# A nanobody against an Actinomyces tetratricopeptide repeat protein

The target is a tetratricopeptide repeat protein from Actinomyces.

Target sequence: NLANAYQAAGRLDDAITLFEQTLTDRTRILGPDHPDTLTSLHNLANAYQAAGRLDDAITLFEQTLEDSTHILGPDHPLTLTTRNNLASAYRAAGRFEEADKLFETPSDLEEGDQDSTDHDPDQETGD

Starting nanobody, numbered sequentially along the chain: QVQLVESGGGLVQAGGSLRLSCAASGFTVSSAIMHWYRQAPGKEREWVAAIFLSGGSTHYADSVKGRFTISRDNAKNTVYLQMNSLKPEDTAVYYCNVDDFRPGSGIKDYWGQGTQVTVSA

The two are predicted to dock like this:
Amino acid sequence: NLANAYQAAGRLDDAITLFEQTLTDRTRILGPDHPDTLTSLHNLANAYQAAGRLDDAITLFEQTLEDSTHILGPDHPLTLTTRNNLASAYRAAGRFEEADKLFETPSDLEEGDQDSTDHDPDQETGD
Amino acid sequence: QVQLVESGGGLVQAGGSLRLSCAASGFTVSSAIMHWYRQAPGKEREWVAAIFLSGGSTHYADSVKGRFTISRDNAKNTVYLQMNSLKPEDTAVYYCNVDDFRPGSGIKDYWGQGTQVTVSA
Repeated sequence: NLANAYQAAGRLDDAITLFEQTLTDRTRILGPDHPDTLTSLHNLANAYQAAGRLDDAITLFEQTLEDSTHILGPDHPLTLTTRNNLASAYRAAGRFEEADKLFETPSDLEEGDQDSTDHDPDQETGD
Repeated sequence: QVQLVESGGGLVQAGGSLRLSCAASGFTVSSAIMHWYRQAPGKEREWVAAIFLSGGSTHYADSVKGRFTISRDNAKNTVYLQMNSLKPEDTAVYYCNVDDFRPGSGIKDYWGQGTQVTVSA
């Protein structure tokens, strides 16, 4: 069992190297905003997650989600898939509050908040 | 909030070496993809090297492979570029970079101001 884990990890390391190279090449050739570059970012995040590198995967899923939302739109398939994969990665890392927040609306965010309504409303004199 | 400060540039003869530093604040370098770029006078900025996230894997442009090494010191939150066997063609302003995209703001890259490297024949 331990030998199998080493073999799987070794193969995943080689795959990660190729995914990193692909991302670097696409960023250089196509630009950071190109849909194929964003897909490569997402694929690398998946590879990190498969290798048990959850924090690295989360970082790239967060970047991909932000970029795909801005560039491709909030309803684009890559954006939707990335949000779900990020939530799964957060939960696998024990970051349950962050996973839940990915699906909250602004009204949901206000339900548990009873503070901060009393900071300085009189300081709207513009500056 | 994010700040990148490059240092270590200078004038060096061909065949010599320099080590550039990029001190980062506002984020953790081992949690990002960190890059070095360079820009020679009258040319477009070109990518040089990258170091990836917690694993620290590295990638290089063909023009610098075998001569340049990107590394980092996580305790100092600093990325380095060791440049050996320098050529006049390496003369450029070198920039440290981290990509960070934000919704609704377009391209948002964080760059330092750069450090000049001049390699004399």

Every structure and binding effect described here is predicted by computation, not measured.

## L53M and G104W

For the L53M/G104W variant, the predicted affinity improves over the starting design. In the binder's CDR2, Met53 occupies the same site as leucine, against target Tyr48, Asp56, Thr59 and Leu60. In CDR3, Gly104 has no stable partner, whereas Trp104 reaches target His70. Binder Ile33 meanwhile loses its packing with target Leu60. The added aromatic surface plausibly helps, but the substitutions are not tested separately. Both are carried forward in the incumbent, the best design so far.

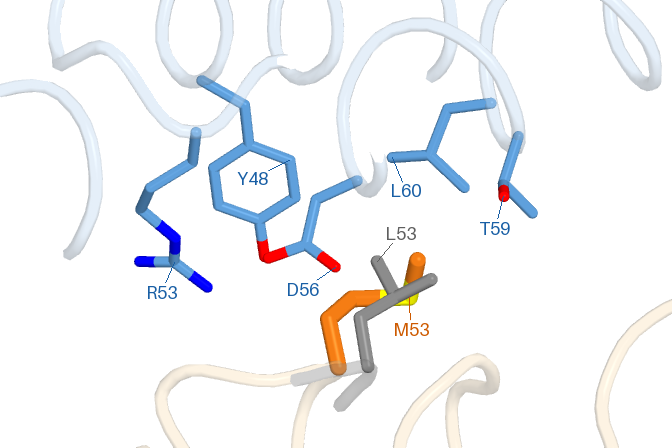
L53M, with the old side chain in gray, the new one in orange, and target Tyr48, Arg53, Asp56, Thr59 and Leu60 in blue. Only one of the repeated predictions is pictured each time, with dashes for its possible hydrogen bonds; some don't hold up in repeat predictions, and the text doesn't count them.

## G55A and G106P

G55A with G106P: a far worse predicted binder than the incumbent. Binder Gly55 only grazes target Arg53 and Asp56, and Gly106 makes no lasting contact. The variant cannot be placed reliably on the target, so there are no new contacts to compare. Glycine allows backbone conformations that alanine and especially proline resist, and either substitution may distort its loop.

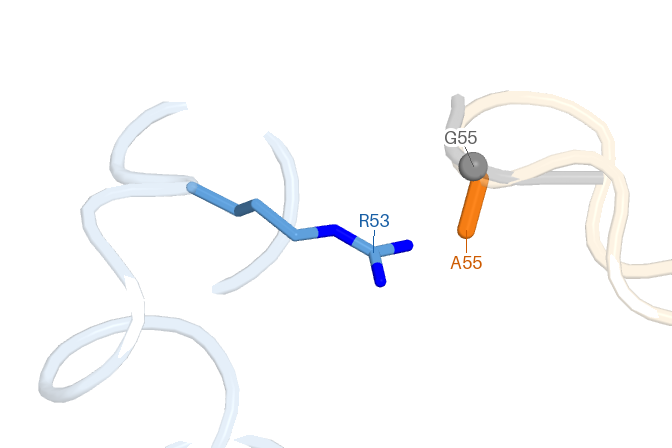
G55A near target Arg53, with the variant superimposed on the earlier design's pose.

## K108Y

In modelled binding, the K108Y variant is impaired. Neither lysine nor tyrosine at this CDR3 position engages the target consistently, and the only contact gained is between binder Phe101 and target Thr27. The contacts do not explain the decline, and the incumbent keeps Lys108.

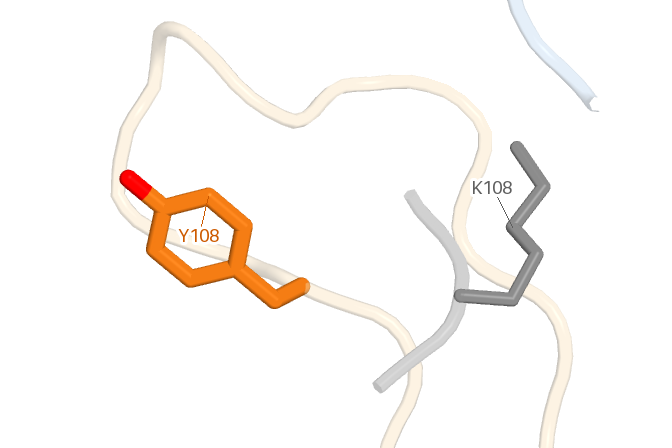
K108Y, with the old binder superimposed on the new pose and no target residue close enough to draw.

## S105R

For the S105R variant, the computed affinity rises. Ser105 in CDR3 has no steady partner, but Arg105 lies along target Gln63 and Glu66 and forms salt bridges with Glu66 and Asp67. A long, positively charged side chain appears to suit this acidic stretch of helix, spanning a gap that serine cannot. Arg105 joins the incumbent.

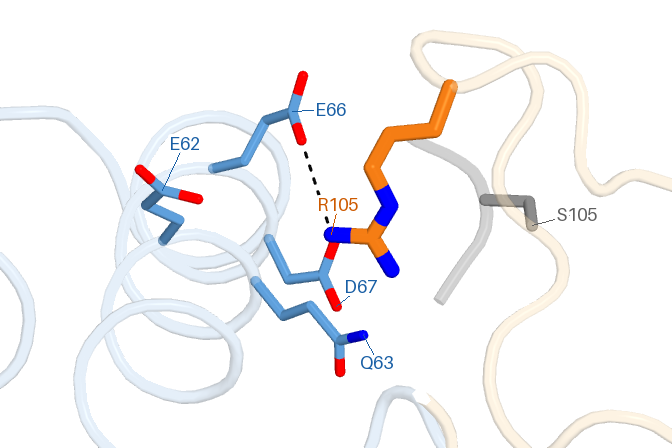
S105R beside target Glu62, Gln63, Glu66 and Asp67, with the old binder superimposed on the new pose.

## S31K

S31K: essentially no change in predicted binding. Serine and lysine at this CDR1 position both merely brush target Thr59, and the new charge finds no salt bridge. Binder His59 loses contact with target Thr17, with no evident net cost. The incumbent stands.

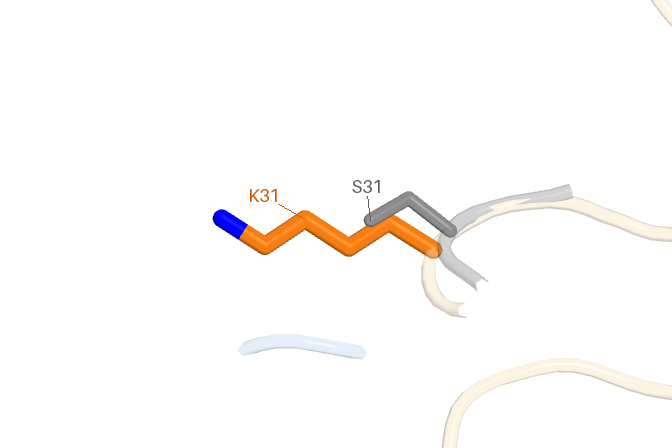
S31K, with no target residue near enough to be shown.

## S54R and H59Y

Binding of the S54R/H59Y variant is predicted to be severely impaired. Binder Ser54 holds target Asp56 through backbone and side-chain hydrogen bonds. Arg54 replaces these with a salt bridge, but also brings its positive charge close to target Arg53. Binder Tyr59 keeps histidine's contacts with target Glu20 while losing the hydrogen bond to Gln21 and the packing with Thr17. Repulsion and lost hydrogen bonds may both contribute, despite a new backbone hydrogen bond between binder Met53 and target Arg53.

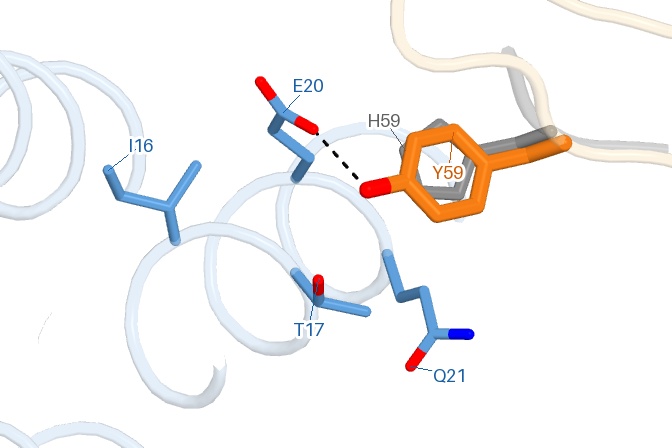
H59Y with target Ile16, Thr17, Glu20 and Gln21.

## F52D and S57A

For the F52D/S57A variant, the expected affinity declines steeply. In the incumbent, Phe52 rests against target Glu20 and Leu44, and Ser57 forms a hydrogen bond with Glu20. No dependable model of the variant complex emerges, but the chemistry suggests a reason: aspartate would put a negative charge beside a glutamate and a hydrophobic leucine, while alanine lacks serine's hydroxyl. Neither is retained.

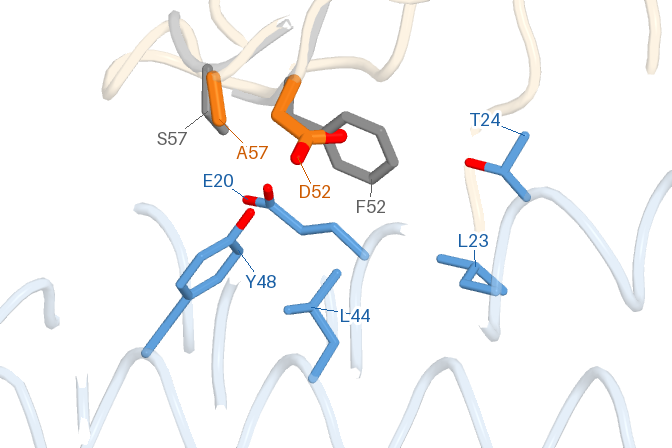
F52D and S57A superimposed on the earlier design's pose, with target Glu20, Leu23, Thr24, Leu44 and Tyr48.

## S54T and F101L

S54T with F101L: a worse binder, by prediction. Binder Thr54 preserves serine's hydrogen bonds to target Asp56, and neither Phe101 nor Leu101 in CDR3 has a persistent target contact. The contacts leave the loss unexplained, and the incumbent is unchanged.

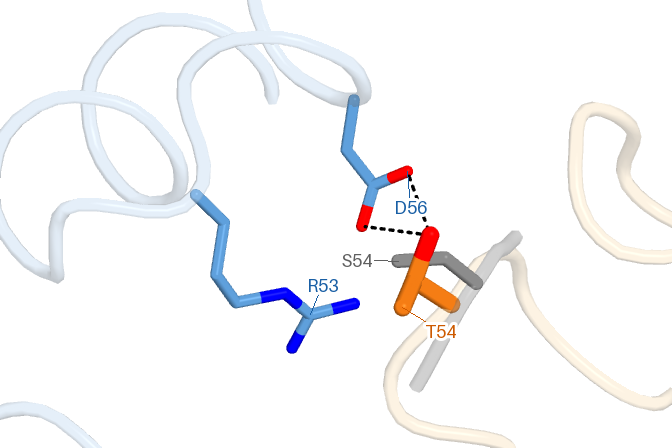
S54T beside target Arg53 and Asp56.

## D99F and K108Q

In computed binding, the D99F/K108Q variant is improved. Asp99 in CDR3 only skims target Thr27, whereas Phe99 settles against Thr27 and Leu41. Binder position 108 still has no stable partner. Target Glu66 also gains a salt bridge from binder Arg102 and a hydrogen bond from Trp104. An aromatic ring probably suits the surface around Leu41 better than a carboxylate and may help seat the loop, although Gln108 could contribute too. Both substitutions enter the incumbent.

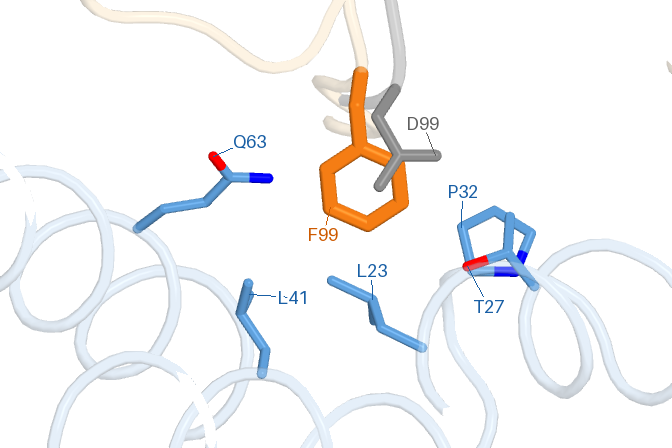
D99F with target Leu23, Thr27, Pro32, Leu41 and Gln63.

## D100M and R105L

For the D100M/R105L variant, the predicted affinity falls sharply. In the incumbent, Asp100 lightly touches target Gln63 and Arg105 pairs with Glu66; neither replacement finds a lasting contact. Binder Arg102 and Trp104 also lose their bonds to Glu66, and Phe99 leaves target Leu41, although binder Phe101 gains target Gln63. The pattern suggests that these hydrophobic replacements unsettle the polar network of CDR3.

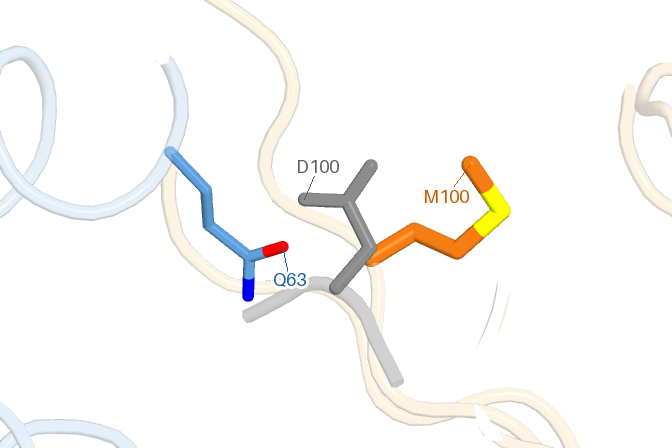
D100M beside target Gln63.

## S57V and F101W

S57V with F101W: a much weaker binder in the model. Binder Val57 cannot make serine's hydrogen bond and scarcely meets target Glu20. Binder Trp101 lies against target Pro32, as Phe101 now does in the incumbent. The backbone hydrogen bond between binder Ser54 and target Asp56 disappears, as does the hydrogen bond between binder Trp104 and target Glu66. The missing hydroxyl is a plausible cause, though the larger ring may share responsibility.

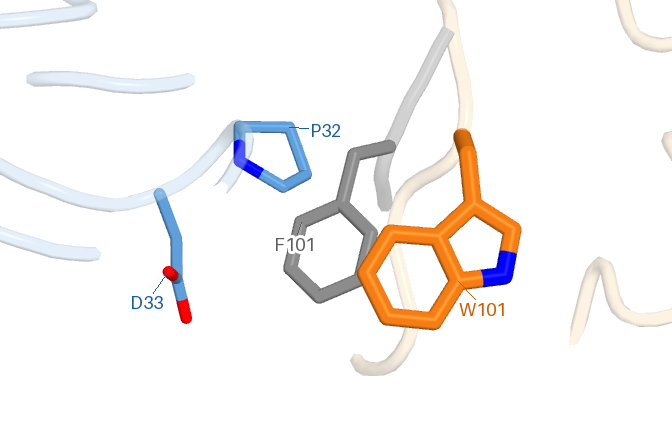
F101W with target Pro32 and Asp33.

## S31N and I33F

Binding of the S31N/I33F variant is expected to be greatly impaired. In CDR1, Asn31 remains as marginal to target Thr59 as serine. Binder Ile33 only grazes target Leu23 and Leu60, while Phe33 presses against these and against Leu41 and Leu44. Binder Gly55 gains a backbone hydrogen bond to target Asp56, but binder Phe52, Phe99 and Arg102 lose target Leu44, Leu41 and Glu66, respectively. The new ring seems to win its contacts by displacing its neighbors.

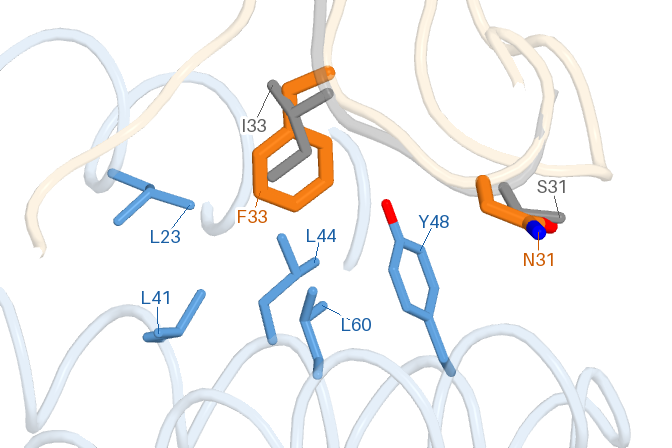
I33F and S31N with target Leu23, Leu41, Leu44, Tyr48 and Leu60.

## M53N and R102K

For the M53N/R102K variant, the modelled affinity drops far below the incumbent's. Binder Asn53 keeps target Tyr48 and Asp56 but loses methionine's contacts with Thr59 and Leu60. Binder Lys102 trades the salt bridge to target Glu66 for bridges to Asp33 and Asp67. Binder Trp104 shifts its hydrogen bond from Glu66 to Asp67, Arg105 also bridges to Asp67, and Phe101 leaves target Pro32. The new ion pairs apparently cannot offset reduced nonpolar packing, a rearranged CDR3, or both.

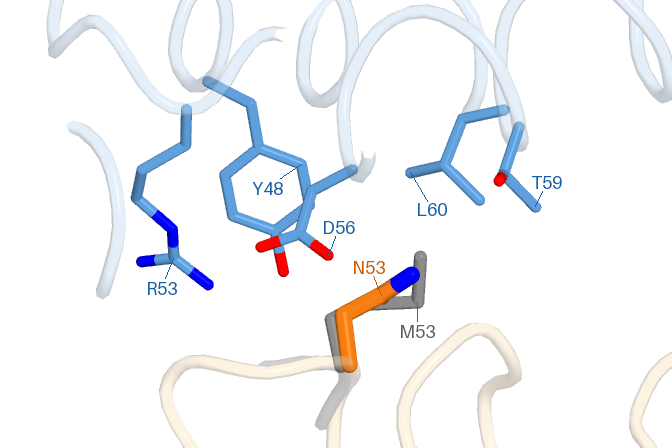
M53N among target Tyr48, Arg53, Asp56, Thr59 and Leu60.

## M53L and W104G

M53L with W104G: a worse predicted binder. Restoring these starting residues leaves the partners of binder position 53 unchanged. Gly104, however, gives up tryptophan's hydrogen bond to target Glu66 and its packing along Glu66, Asp67, His70 and Ile71. The contacts again point toward the tryptophan, but the pair remains unseparated, and the incumbent keeps both Met53 and Trp104.

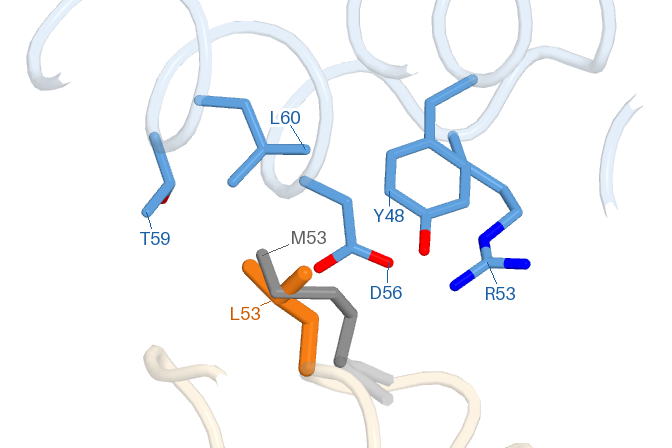
M53L among target Tyr48, Arg53, Asp56, Thr59 and Leu60.

## S54Y

In predicted binding, the S54Y variant is severely impaired. Binder Tyr54 loses serine's hydrogen bonds to target Asp56 and instead makes a backbone hydrogen bond with target Arg53. Binder Arg102 gains a salt bridge to target Asp67, while Trp104 loses its hydrogen bond to Glu66. This single substitution isolates position 54 as sensitive, probably because a bulky ring cannot reproduce serine's close fit.

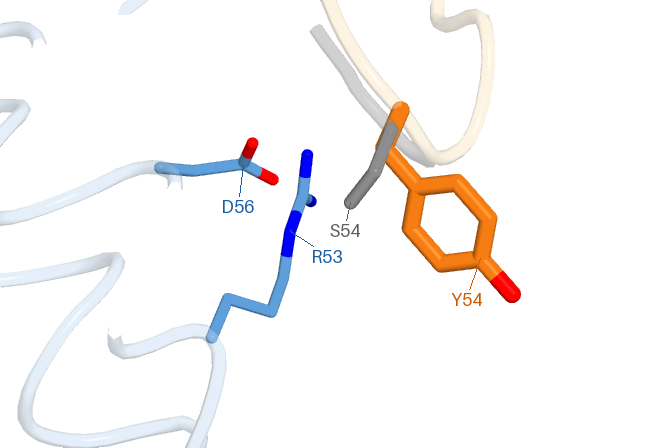
S54Y beside target Arg53 and Asp56.

## F52I and H59V

For the F52I/H59V variant, the computed affinity declines greatly. The incumbent's Phe52 covers target Glu20 and Leu44, and its His59 lies against Thr17, Glu20 and Gln21, with a hydrogen bond to Glu20. The variant's position on the target is too uncertain to assign contacts. Smaller, branched side chains would presumably lose both the flat ring surfaces and the hydrogen bond.

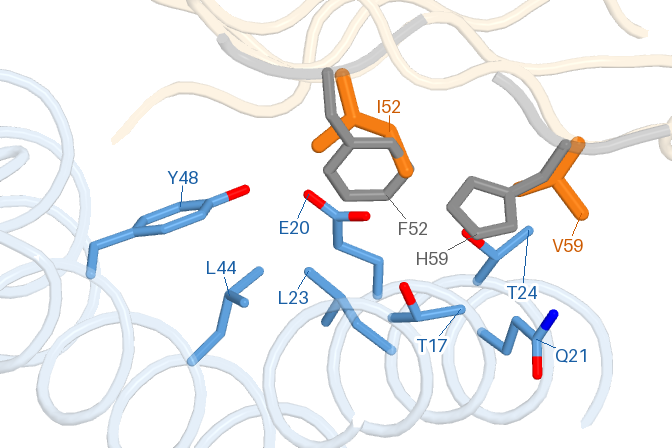
F52I and H59V superimposed on the earlier design's pose, with target Thr17, Glu20, Gln21, Leu23, Thr24, Leu44 and Tyr48.

## The final design and what the target favors

The best design overall carries L53M, D99F, G104W, S105R and K108Q. It is predicted to bind far better than the starting nanobody, and its interface is modelled with confidence.

Final sequence: QVQLVESGGGLVQAGGSLRLSCAASGFTVSSAIMHWYRQAPGKEREWVAAIFMSGGSTHYADSVKGRFTISRDNAKNTVYLQMNSLKPEDTAVYYCNVFDFRPWRGIQDYWGQGTQVTVSA

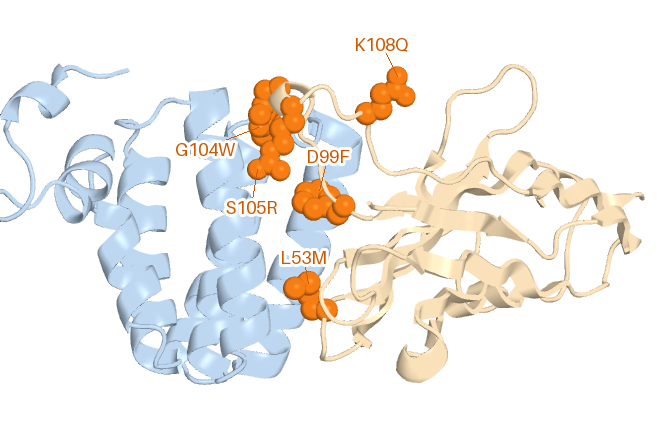
The whole final complex, with the target in pale blue, the binder in pale orange, and side chains that differ from the start as orange spheres.

In the binder's CDR2, the predictions favor close packing alongside short polar side chains. Aromatic Phe52 meets target Glu20 and Leu44, and a long nonpolar residue at 53 fills the site by target Tyr48 and Leu60. Binder Ser54 bonds to target Asp56, while Ser57 and His59 bond to target Glu20. Framework Trp47 adds packing against target Thr24 and Arg28.

In CDR3, they favor a hydrophobic ring at 99 against target Thr27 and Leu41, with binder Phe101 beside target Pro32. Arginines at binder positions 102 and 105 complement target Glu66, and a tryptophan at 104 extends along the same helix to His70 and Ile71. The preferences for Ser54 and Arg105 rest on single substitutions; the others are inferred from paired changes or contacts alone.

The predictions disfavor bulk at binder position 54 and tyrosine at 108. The paired variants further caution against crowding position 33, shortening 53 to a polar residue, removing the rings at 52 and 59 or the hydroxyl at 57, replacing the glycines at 55 and 106, and exchanging the charges at 100 and 105 for hydrophobic side chains.